# Designing a minibinder for a Terrabacteria SET domain

This site on a SET domain-containing protein from the Terrabacteria group posed a mixed chemical problem: a binder had to cover an aromatic loop, complement a positively charged patch and supply partners for exposed backbone groups. All structures and binding changes here were computed, not measured.

Target: MRIIYIKDTGKYGRGIYAACDIKKGEFIEEAPLIVIPKDEWKQMRKSILSNYVFQWGEHKAIALGYGSLYNHSYTPNARYHTNVDNCTILFYAFSDIKTGDEITVNYNGDPYDNSPLWFDVID

Starting binder: NVLALVSEDDLEWIIDKIAKAIRKSRGDADAFIALIRKLANQIDDEEKEVTIELIEEKFPGLLSPEVLERAREILESGEPNENVRGR

Co-folded model of the target and the binder:
């Protein structure tokens, strides 16, 4: 039984949504990574991939599963942690999530970090 | 000269990032520094040196000496910011 699904909202592109209620602290997803070495990233940093990568030490990573598809919020209902040993990113509910809610993370990593991001705010 | 070690296309890309960081920070020093830290995660050591020079050369007087020193410290440290999505 899947607890999350993709939905295309049109205006902000695709987002990840809850298929059932998810309690604060509950596990959502462990996303395996494709690691992009820093010297290869330099050749790709002007591409669309820049919208989807995570920092991974001195490298970059694309998260598989739904890991690179969660949208940003400064008031997120989810958060992620790295698992360096497994080369994965783990997603957990940061607050209670209701069925049909979009699941969001703070792209700064820390849910409380209000630092600006480079992408433009969509009106 | 370190500027000669970076392609013209990469210099333009860096200049655009600096300009964007100045605009998005809207005079907030901490916001500017947070964006510079994110830039540092995208560029190599030669480009970090170039970035310091470009800030002073292309955007003179727009940043206080204190902010410039904070940016220099980040660009010279070399340590990436862990767990930050690169967008």
């Amino acid at each position: 039984m899947r607890i999350i699904y993709i939905k295309d909202t049109g205006k902000y592109g695709r987002g990840i949504y809850a298929a059932c209620d998810i309690k604060k602290g509950e596990f959502i997803e462990e996303a395996p990574l494709i690691v992009i070495p820093k010297d290869e990233w330099k050749q790709m940093r002007k591409s669309i991939l820049s919208n989807y990568v995570f920092q991974w030490g001195e490298h970059k990573a694309i998260a598989l599963g739904y890991g690179s598809l969660y949208n940003h919020s400064y008031t997120p209902n989810a958060r992620y942690h790295t698992n360096v040993d497994n080369c994965t990113i783990l997603f957990y509910a940061f607050s209670d999530i209701k069925t049909g809610d979009e699941i969001t993370v703070n792209y700064n990593g820390d849910p409380y970090d209000n630092s600006p991001l480079w992408f433009d705010v969509i009106d | 000269n370190v500027l000669a070690l970076v392609s013209e296309d990469d210099l333009e890309w860096i200049i655009d990032k600096i300009a964007k960081a100045i605009r998005k920070s809207r005079g907030d020093a901490d916001a500017f520094i947070a964006l510079i830290r994110k830039l540092a995660n995208q560029i190599d050591d030669e480009e970090k040196e170039v970035t310091i020079e470009l800030i002073e050369e292309k955007f003179p007087g727009l940043l206080s000496p204190e902010v410039l020193e904070r940016a220099r410290e980040i660009l010279e440290s070399g340590e990436p910011n862990e767990n930050v999505r690169g967008r």

The binder's first two helices surrounded target Trp118, its acidic residues faced target Lys42, Arg45 and Lys46, and its C-terminal tail ran along target Val53 and Gln55. Each design was compared with the parent, the best sequence so far, initially the starting binder.

## Design 1: N81G, N83P, R85L

These tail changes were expected to reduce affinity sharply, and no reliable pose emerged. Binder Arg85 had packed against target Phe54 and Tyr107 while hydrogen-bonding to nearby backbone, which a leucine side chain cannot do. Proline at 83 and glycine at 81 could also have disturbed the tail's shape.

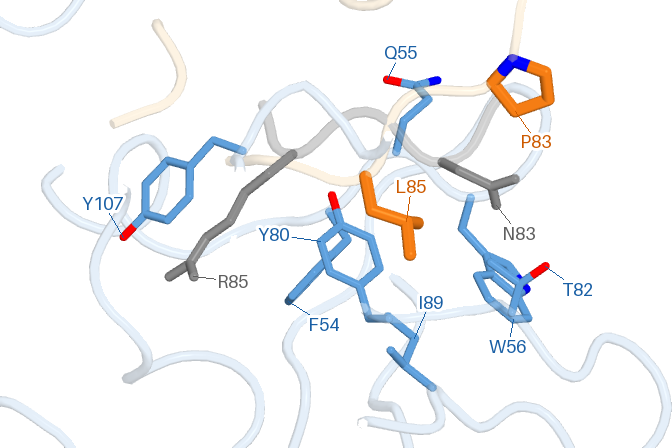
R85L and N83P are overlaid on the parent pose near target Phe54, Tyr80 and Tyr107, with old side chains gray, new ones orange and target residues blue. These views use one predicted model apiece and draw its polar contacts as dashes; some don't hold up in repeat predictions, and the text doesn't count them.

## Design 2: A31L, R87L

A large loss of affinity was predicted, with the binding mode unresolved. Binder Ala31, in helix 2, had rested against target Pro116, where leucine may have been too bulky. The terminal Arg87 had lain against target Asn51, Tyr107 and Phe119, and leucine offered less reach and no charge.

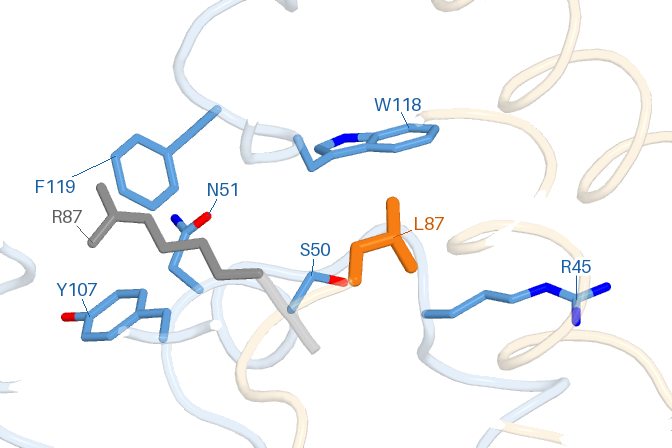
R87L is shown with target Asn51, Tyr107 and Phe119.

## Design 3: D10Y, K17Y

Two tyrosines in helix 1 were expected to reduce affinity greatly, and the binder could not be placed with confidence. D10Y removed the charge behind salt bridges to target Arg45 and Lys46. K17Y put a rigid ring where a flexible chain had lain on target Trp118.

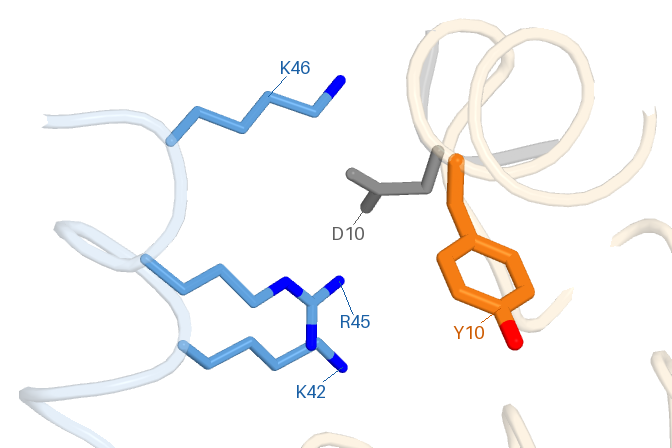
D10Y is shown with target Lys42, Arg45 and Lys46.

## Design 4: K20Y, K38F, E82Q

Predicted affinity fell steeply, leaving no trustworthy pose. Binder Lys20 and Lys38 had flanked target Trp118 and donated hydrogen bonds, Lys38 to target Asn108 and the Pro116 backbone. Rings may have crowded this loop. Binder Glu82 had only grazed target Gly57.

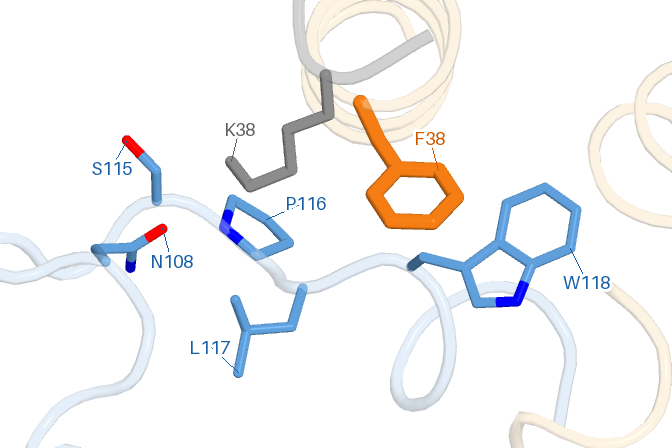
K38F is shown with target Asn108, Pro116 and Trp118.

## Design 5: L39V, N83M, G86I

This set was expected to leave affinity about the same. Binder Val39 still touched target Trp118, while Met83 and Ile86 kept their backbone hydrogen bonds and added packing, on target His81 and on target Val53 and Lys60 respectively. Lost contacts with target Pro116 and Leu117 may have offset those gains. The parent stayed.

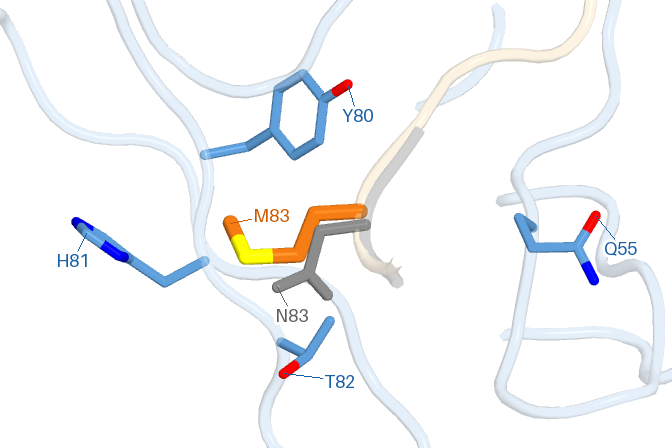
N83M is shown with target Tyr80, His81 and Thr82.

## Design 6: L35E, E47N, E82D

The model predicted much lower affinity and found no dependable pose. L35E placed a charge in helix 2 against target Pro116, Leu117 and Trp118, probably a costly place to shed water. E47N removed the helix 3 charge that had paired with target Lys42 and Arg45, and E82D shortened a peripheral side chain.

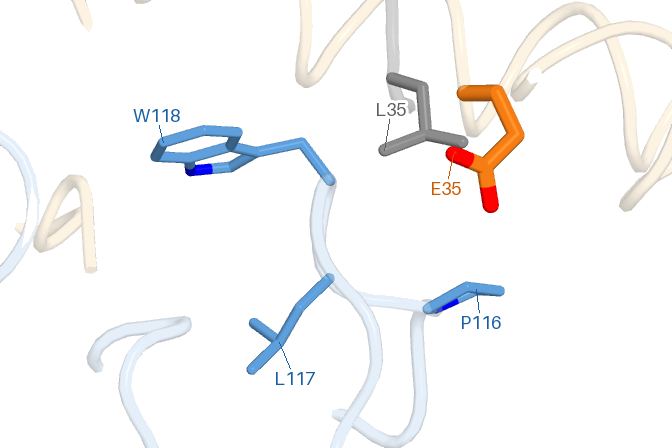
L35E is shown with target Pro116, Leu117 and Trp118.

## Design 7: D10Q, L35R, D44L

Together these were expected to reduce affinity severely, and the complex was uncertain. Binder Asp10 and Asp44 had formed salt bridges with the target's basic patch, which neutral replacements could not maintain. Arginine at 35 brought size and charge to a nonpolar contact. Either could explain the loss.

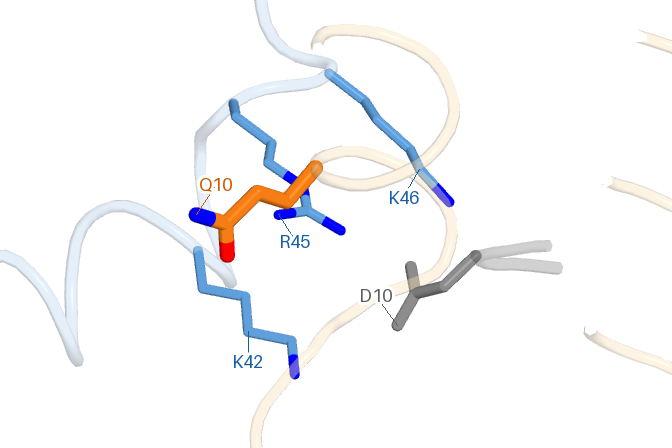
D10Q is overlaid on the parent pose beside target Lys42, Arg45 and Lys46.

## Design 8: K20F, N41L, I43W

Affinity was expected to drop heavily, with no convincing pose. Phenylalanine at binder position 20 may have crowded target Trp118. Binder Asn41 had packed on target Gln55 and Ile43 had only brushed target Arg45, so the changes also added hydrophobic groups beside polar partners.

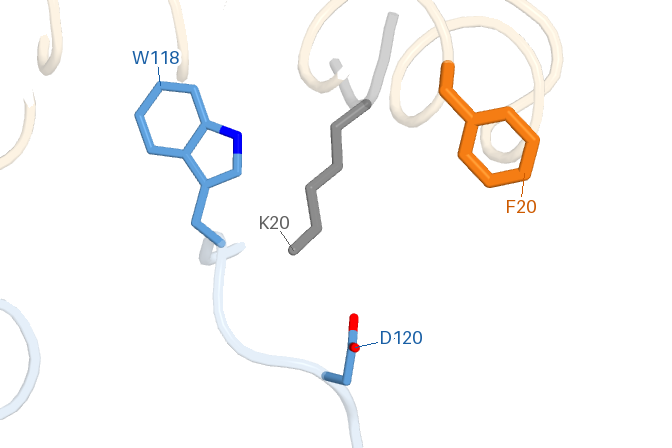
K20F is overlaid on the parent pose beside target Trp118 and Asp120.

## Design 9: D9S, R85F

Essentially no change in affinity was predicted. Binder Ser9 hydrogen-bonded to target Lys46, which aspartate had scarcely reached. Phe85 left the arginine's site for target Trp56, Gly57 and Thr82, while binder Arg87 picked up contacts with the target's Asn51 backbone and Tyr52. The tail apparently compensated by rearranging, and the parent was kept.

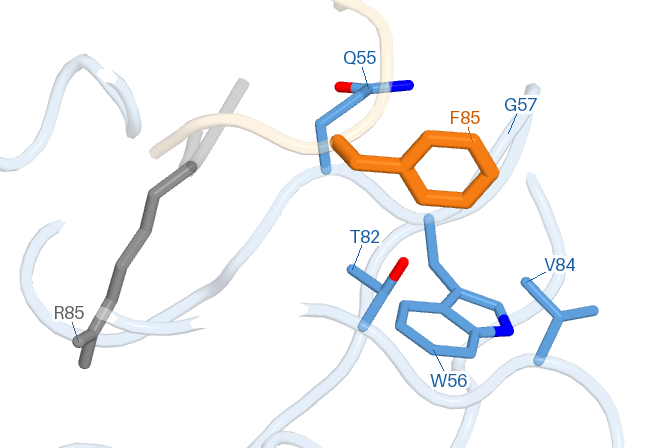
R85F is shown near target Trp56, Gly57 and Thr82, with the old binder overlaid on the new pose.

## Design 10: A31L, Q42V, D44E

These changes were expected to reduce affinity substantially and gave no credible pose. Leucine may again have crowded target Pro116. Binder Gln42 had bonded to target Arg45 through its backbone, and branched valine may have suited that helix end poorly. D44E kept the charge facing target Lys42 but lengthened its reach.

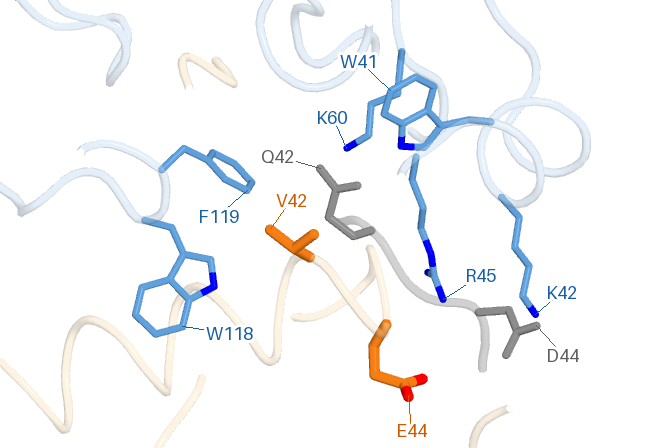
Q42V and D44E are shown with target Trp41, Lys42, Arg45 and Lys60.

## Design 11: K24L, Q42D

This pair was expected to enhance affinity greatly. Binder Leu24 gave up lysine's hydrogen bond to the target Leu117 backbone but still packed on target Trp118. Asp42 retained the backbone bond to target Arg45 and added a hydrogen bond to target Trp41 and a salt bridge to target Lys60. Both plausibly matched their surroundings better, although their contributions were not separated. This became the parent.

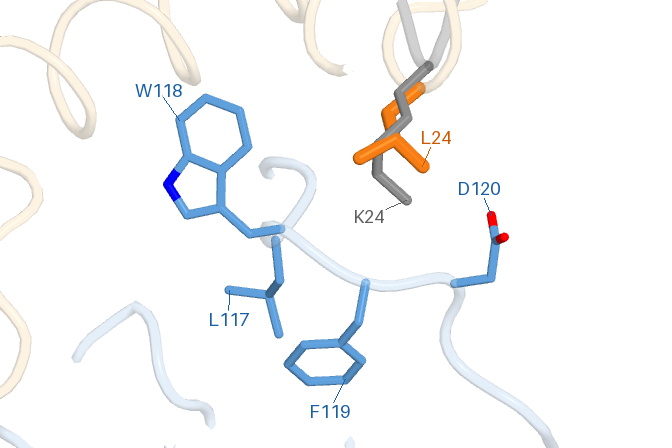
K24L is shown with target Leu117, Trp118, Phe119 and Asp120.

## Design 12: D9P, L35V, D45L

A steep decline in affinity was predicted, and the pose was indeterminate. Valine at binder position 35 may have been too short to span target Pro116 to Trp118. Binder Asp9 and Asp45 had made little or no target contact, so any harm there may have come through the binder's helices.

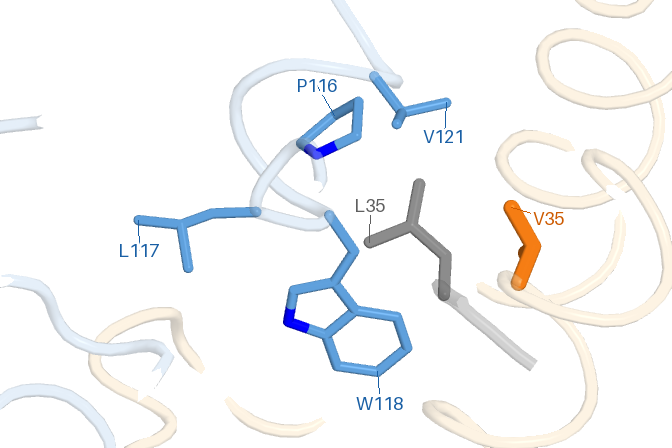
L35V is shown with target Pro116, Leu117 and Trp118.

## Design 13: K17E, L35F, L39E

The three changes were expected to reduce affinity considerably. Binder Glu17 and Phe35 kept their predecessors' packing partners, but the pose shifted, Glu39 hardly reached target Trp118, and binder Lys38 lost its packing there. Acidic groups and a larger ring probably spoiled the fit around the indole.

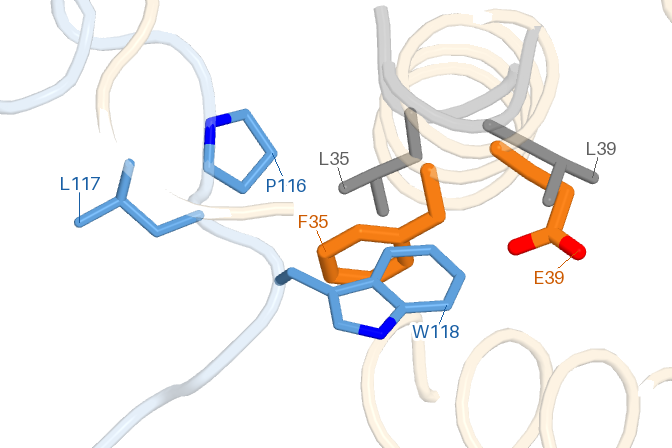
L35F and L39E are shown with target Pro116, Leu117 and Trp118.

## Design 14: K38Y, V84Q, G86W

This design was expected to reduce affinity. In the tail, Gln84 gained contacts with target Tyr80 and Thr82, and Trp86 with target Val53, Phe54, Ser68 and Tyr107. Binder Tyr38, however, lost lysine's hydrogen bond to target Asn108 and most of its contact with target Trp118, which may have outweighed the new packing.

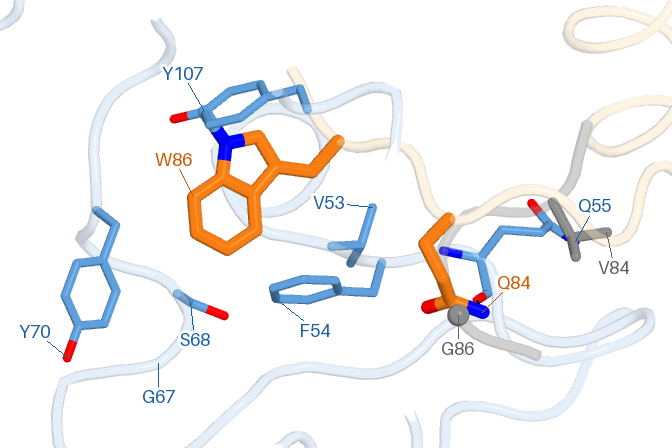
G86W and V84Q are shown near target Val53, Phe54 and Tyr107, with the old binder overlaid on the new pose.

## Design 15: K20A, E82Q, G86N

The combination was expected to enhance affinity. Binder Ala20 still packed on target Trp118, though without lysine's hydrogen bond. Gln82 bonded to the target Gly57 backbone, and Asn86 paired with the target Val53 backbone and hydrogen-bonded to target Lys60. These polar contacts may have steadied the tail. All three changes passed into the new parent.

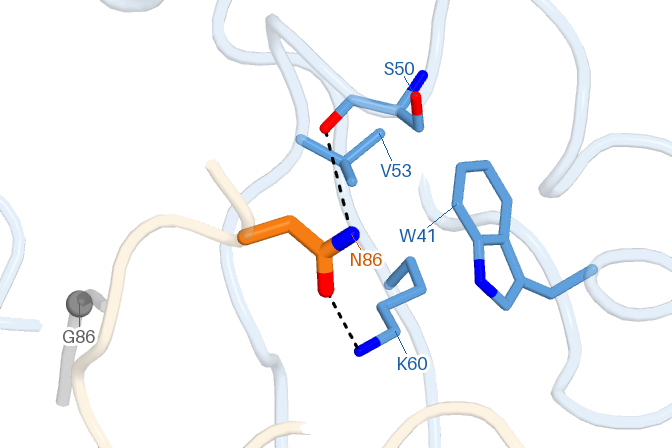
G86N is shown near target Val53 and Lys60, with the old binder overlaid on the new pose.

## Design 16: D42L, I43V, N86E

Predicted affinity was far lower. Binder Leu42 reached target Trp118 but lost aspartate's bonds to target Trp41 and Lys60. Glu86 also failed to keep the bond to that lysine, despite its complementary charge, while Val43 remained marginal. Leaving target Lys60 without these side-chain partners was a likely cost.

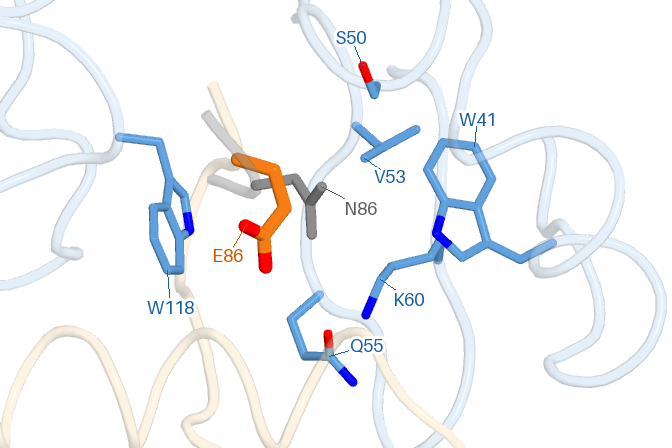
N86E is shown with target Val53, Gln55 and Lys60.

## Design 17: L39V, D42K, N81S

This set was expected to reduce affinity drastically, and no pose could be trusted. D42K reversed the charge facing target Lys60, making repulsion the leading suspect. L39V, beside target Trp118, had been tolerated in design 5, and binder Asn81 had only skimmed target Gln55.

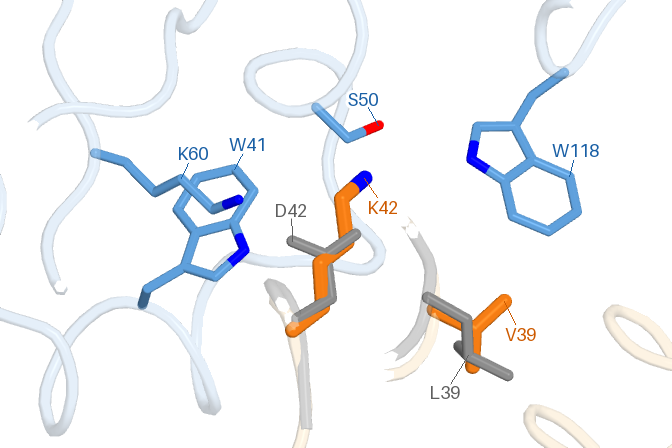
D42K and L39V are overlaid on the parent pose beside target Trp41, Lys60 and Trp118.

## Design 18: W13D, L35F, D42W

A major fall in affinity was predicted, without a well-defined complex. W13D removed the ring that had packed on target Arg45 and Lys46, D42W forfeited the salt bridge to target Lys60, and L35F added bulk against target Trp118. With three contacts altered, the cause could not be assigned.

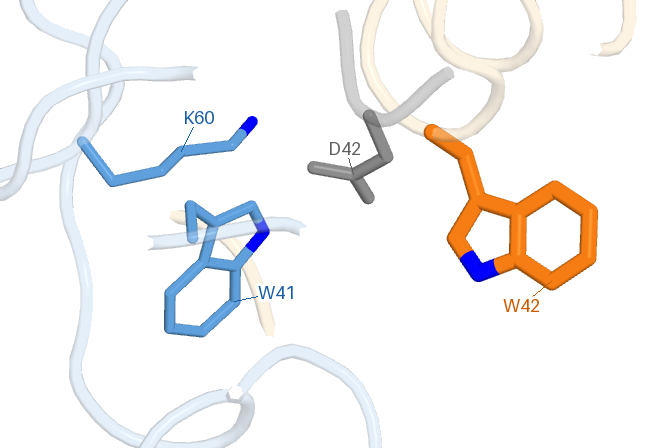
D42W is shown with target Trp41 and Lys60.

## Design 19: A20V, A21E, N83F

These changes were expected to reduce affinity by a wide margin. Binder Val20 packed on target Val121 instead of Trp118, Glu21 hydrogen-bonded to that tryptophan, and Phe83 moved from target Tyr80 to Gln55, Trp56 and Thr82. The binder also lost its Arg26 salt bridge to target Asp120 and its Leu35 contact with target Leu117. Larger residues at 20 and 21 may have displaced the loop.

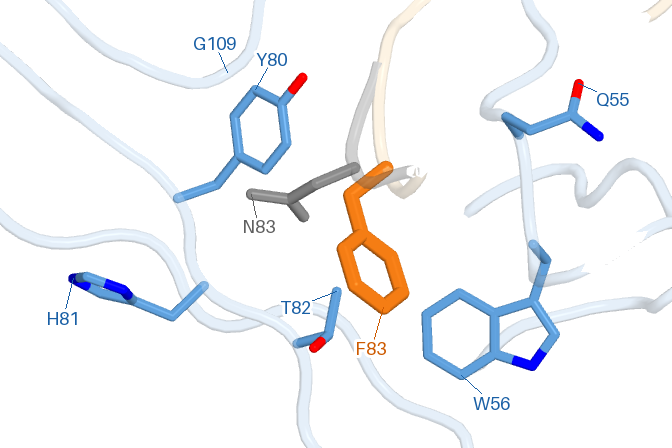
N83F is shown with target Gln55, Trp56, Tyr80 and Thr82.

## The final binder and what the target favors

Design 15 was the best overall, carrying K20A, K24L, Q42D, E82Q and G86N. Its modelled interface was confident, and it was expected to enhance affinity greatly over the start.

Final binder: NVLALVSEDDLEWIIDKIAAAIRLSRGDADAFIALIRKLANDIDDEEKEVTIELIEEKFPGLLSPEVLERAREILESGEPNQNVRNR

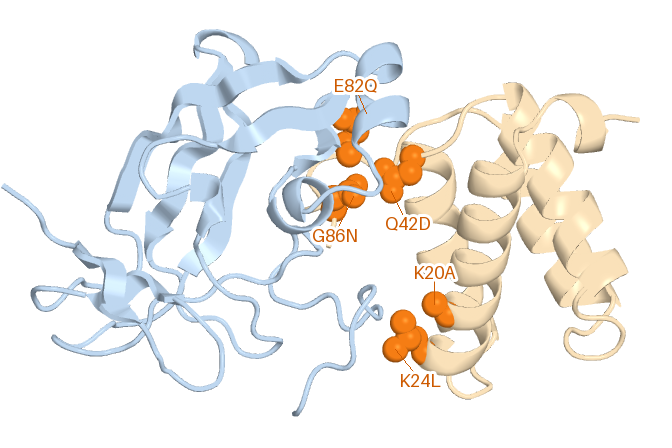
The final complex is shown with the target pale blue, the binder pale orange and side chains that differ from the start as orange spheres.

Every design combined changes, so single-position preferences remained inferences. Around target Trp118, the predictions favored a close, mostly aliphatic fit from the binder: alanine at 20, 21 and 31, leucine at 24, 35 and 39, and lysine at 17 and 38, the latter also bonding to target Asn108. Every design that replaced Leu35 or put a ring at 20 or 38 fared worse.

At the target's basic patch, they favored binder Asp10, Asp44 and Glu47, with Trp13 lying across target Arg45 and Lys46. Binder Asp42 bridged target Trp41 and Lys60, and designs that replaced it with a hydrophobic or positive residue did much worse.

The tail was more adaptable. The predictions favored backbone pairing with target Val53 and Gln55, neutral amides at binder positions 82 and 86, and Arg85 against target Phe54 and Tyr107, although a rearranged tail with Phe85 did about as well as its parent. They argued against adding bulk or acidic groups around target Trp118 and against trading salt bridges for hydrophobic contact.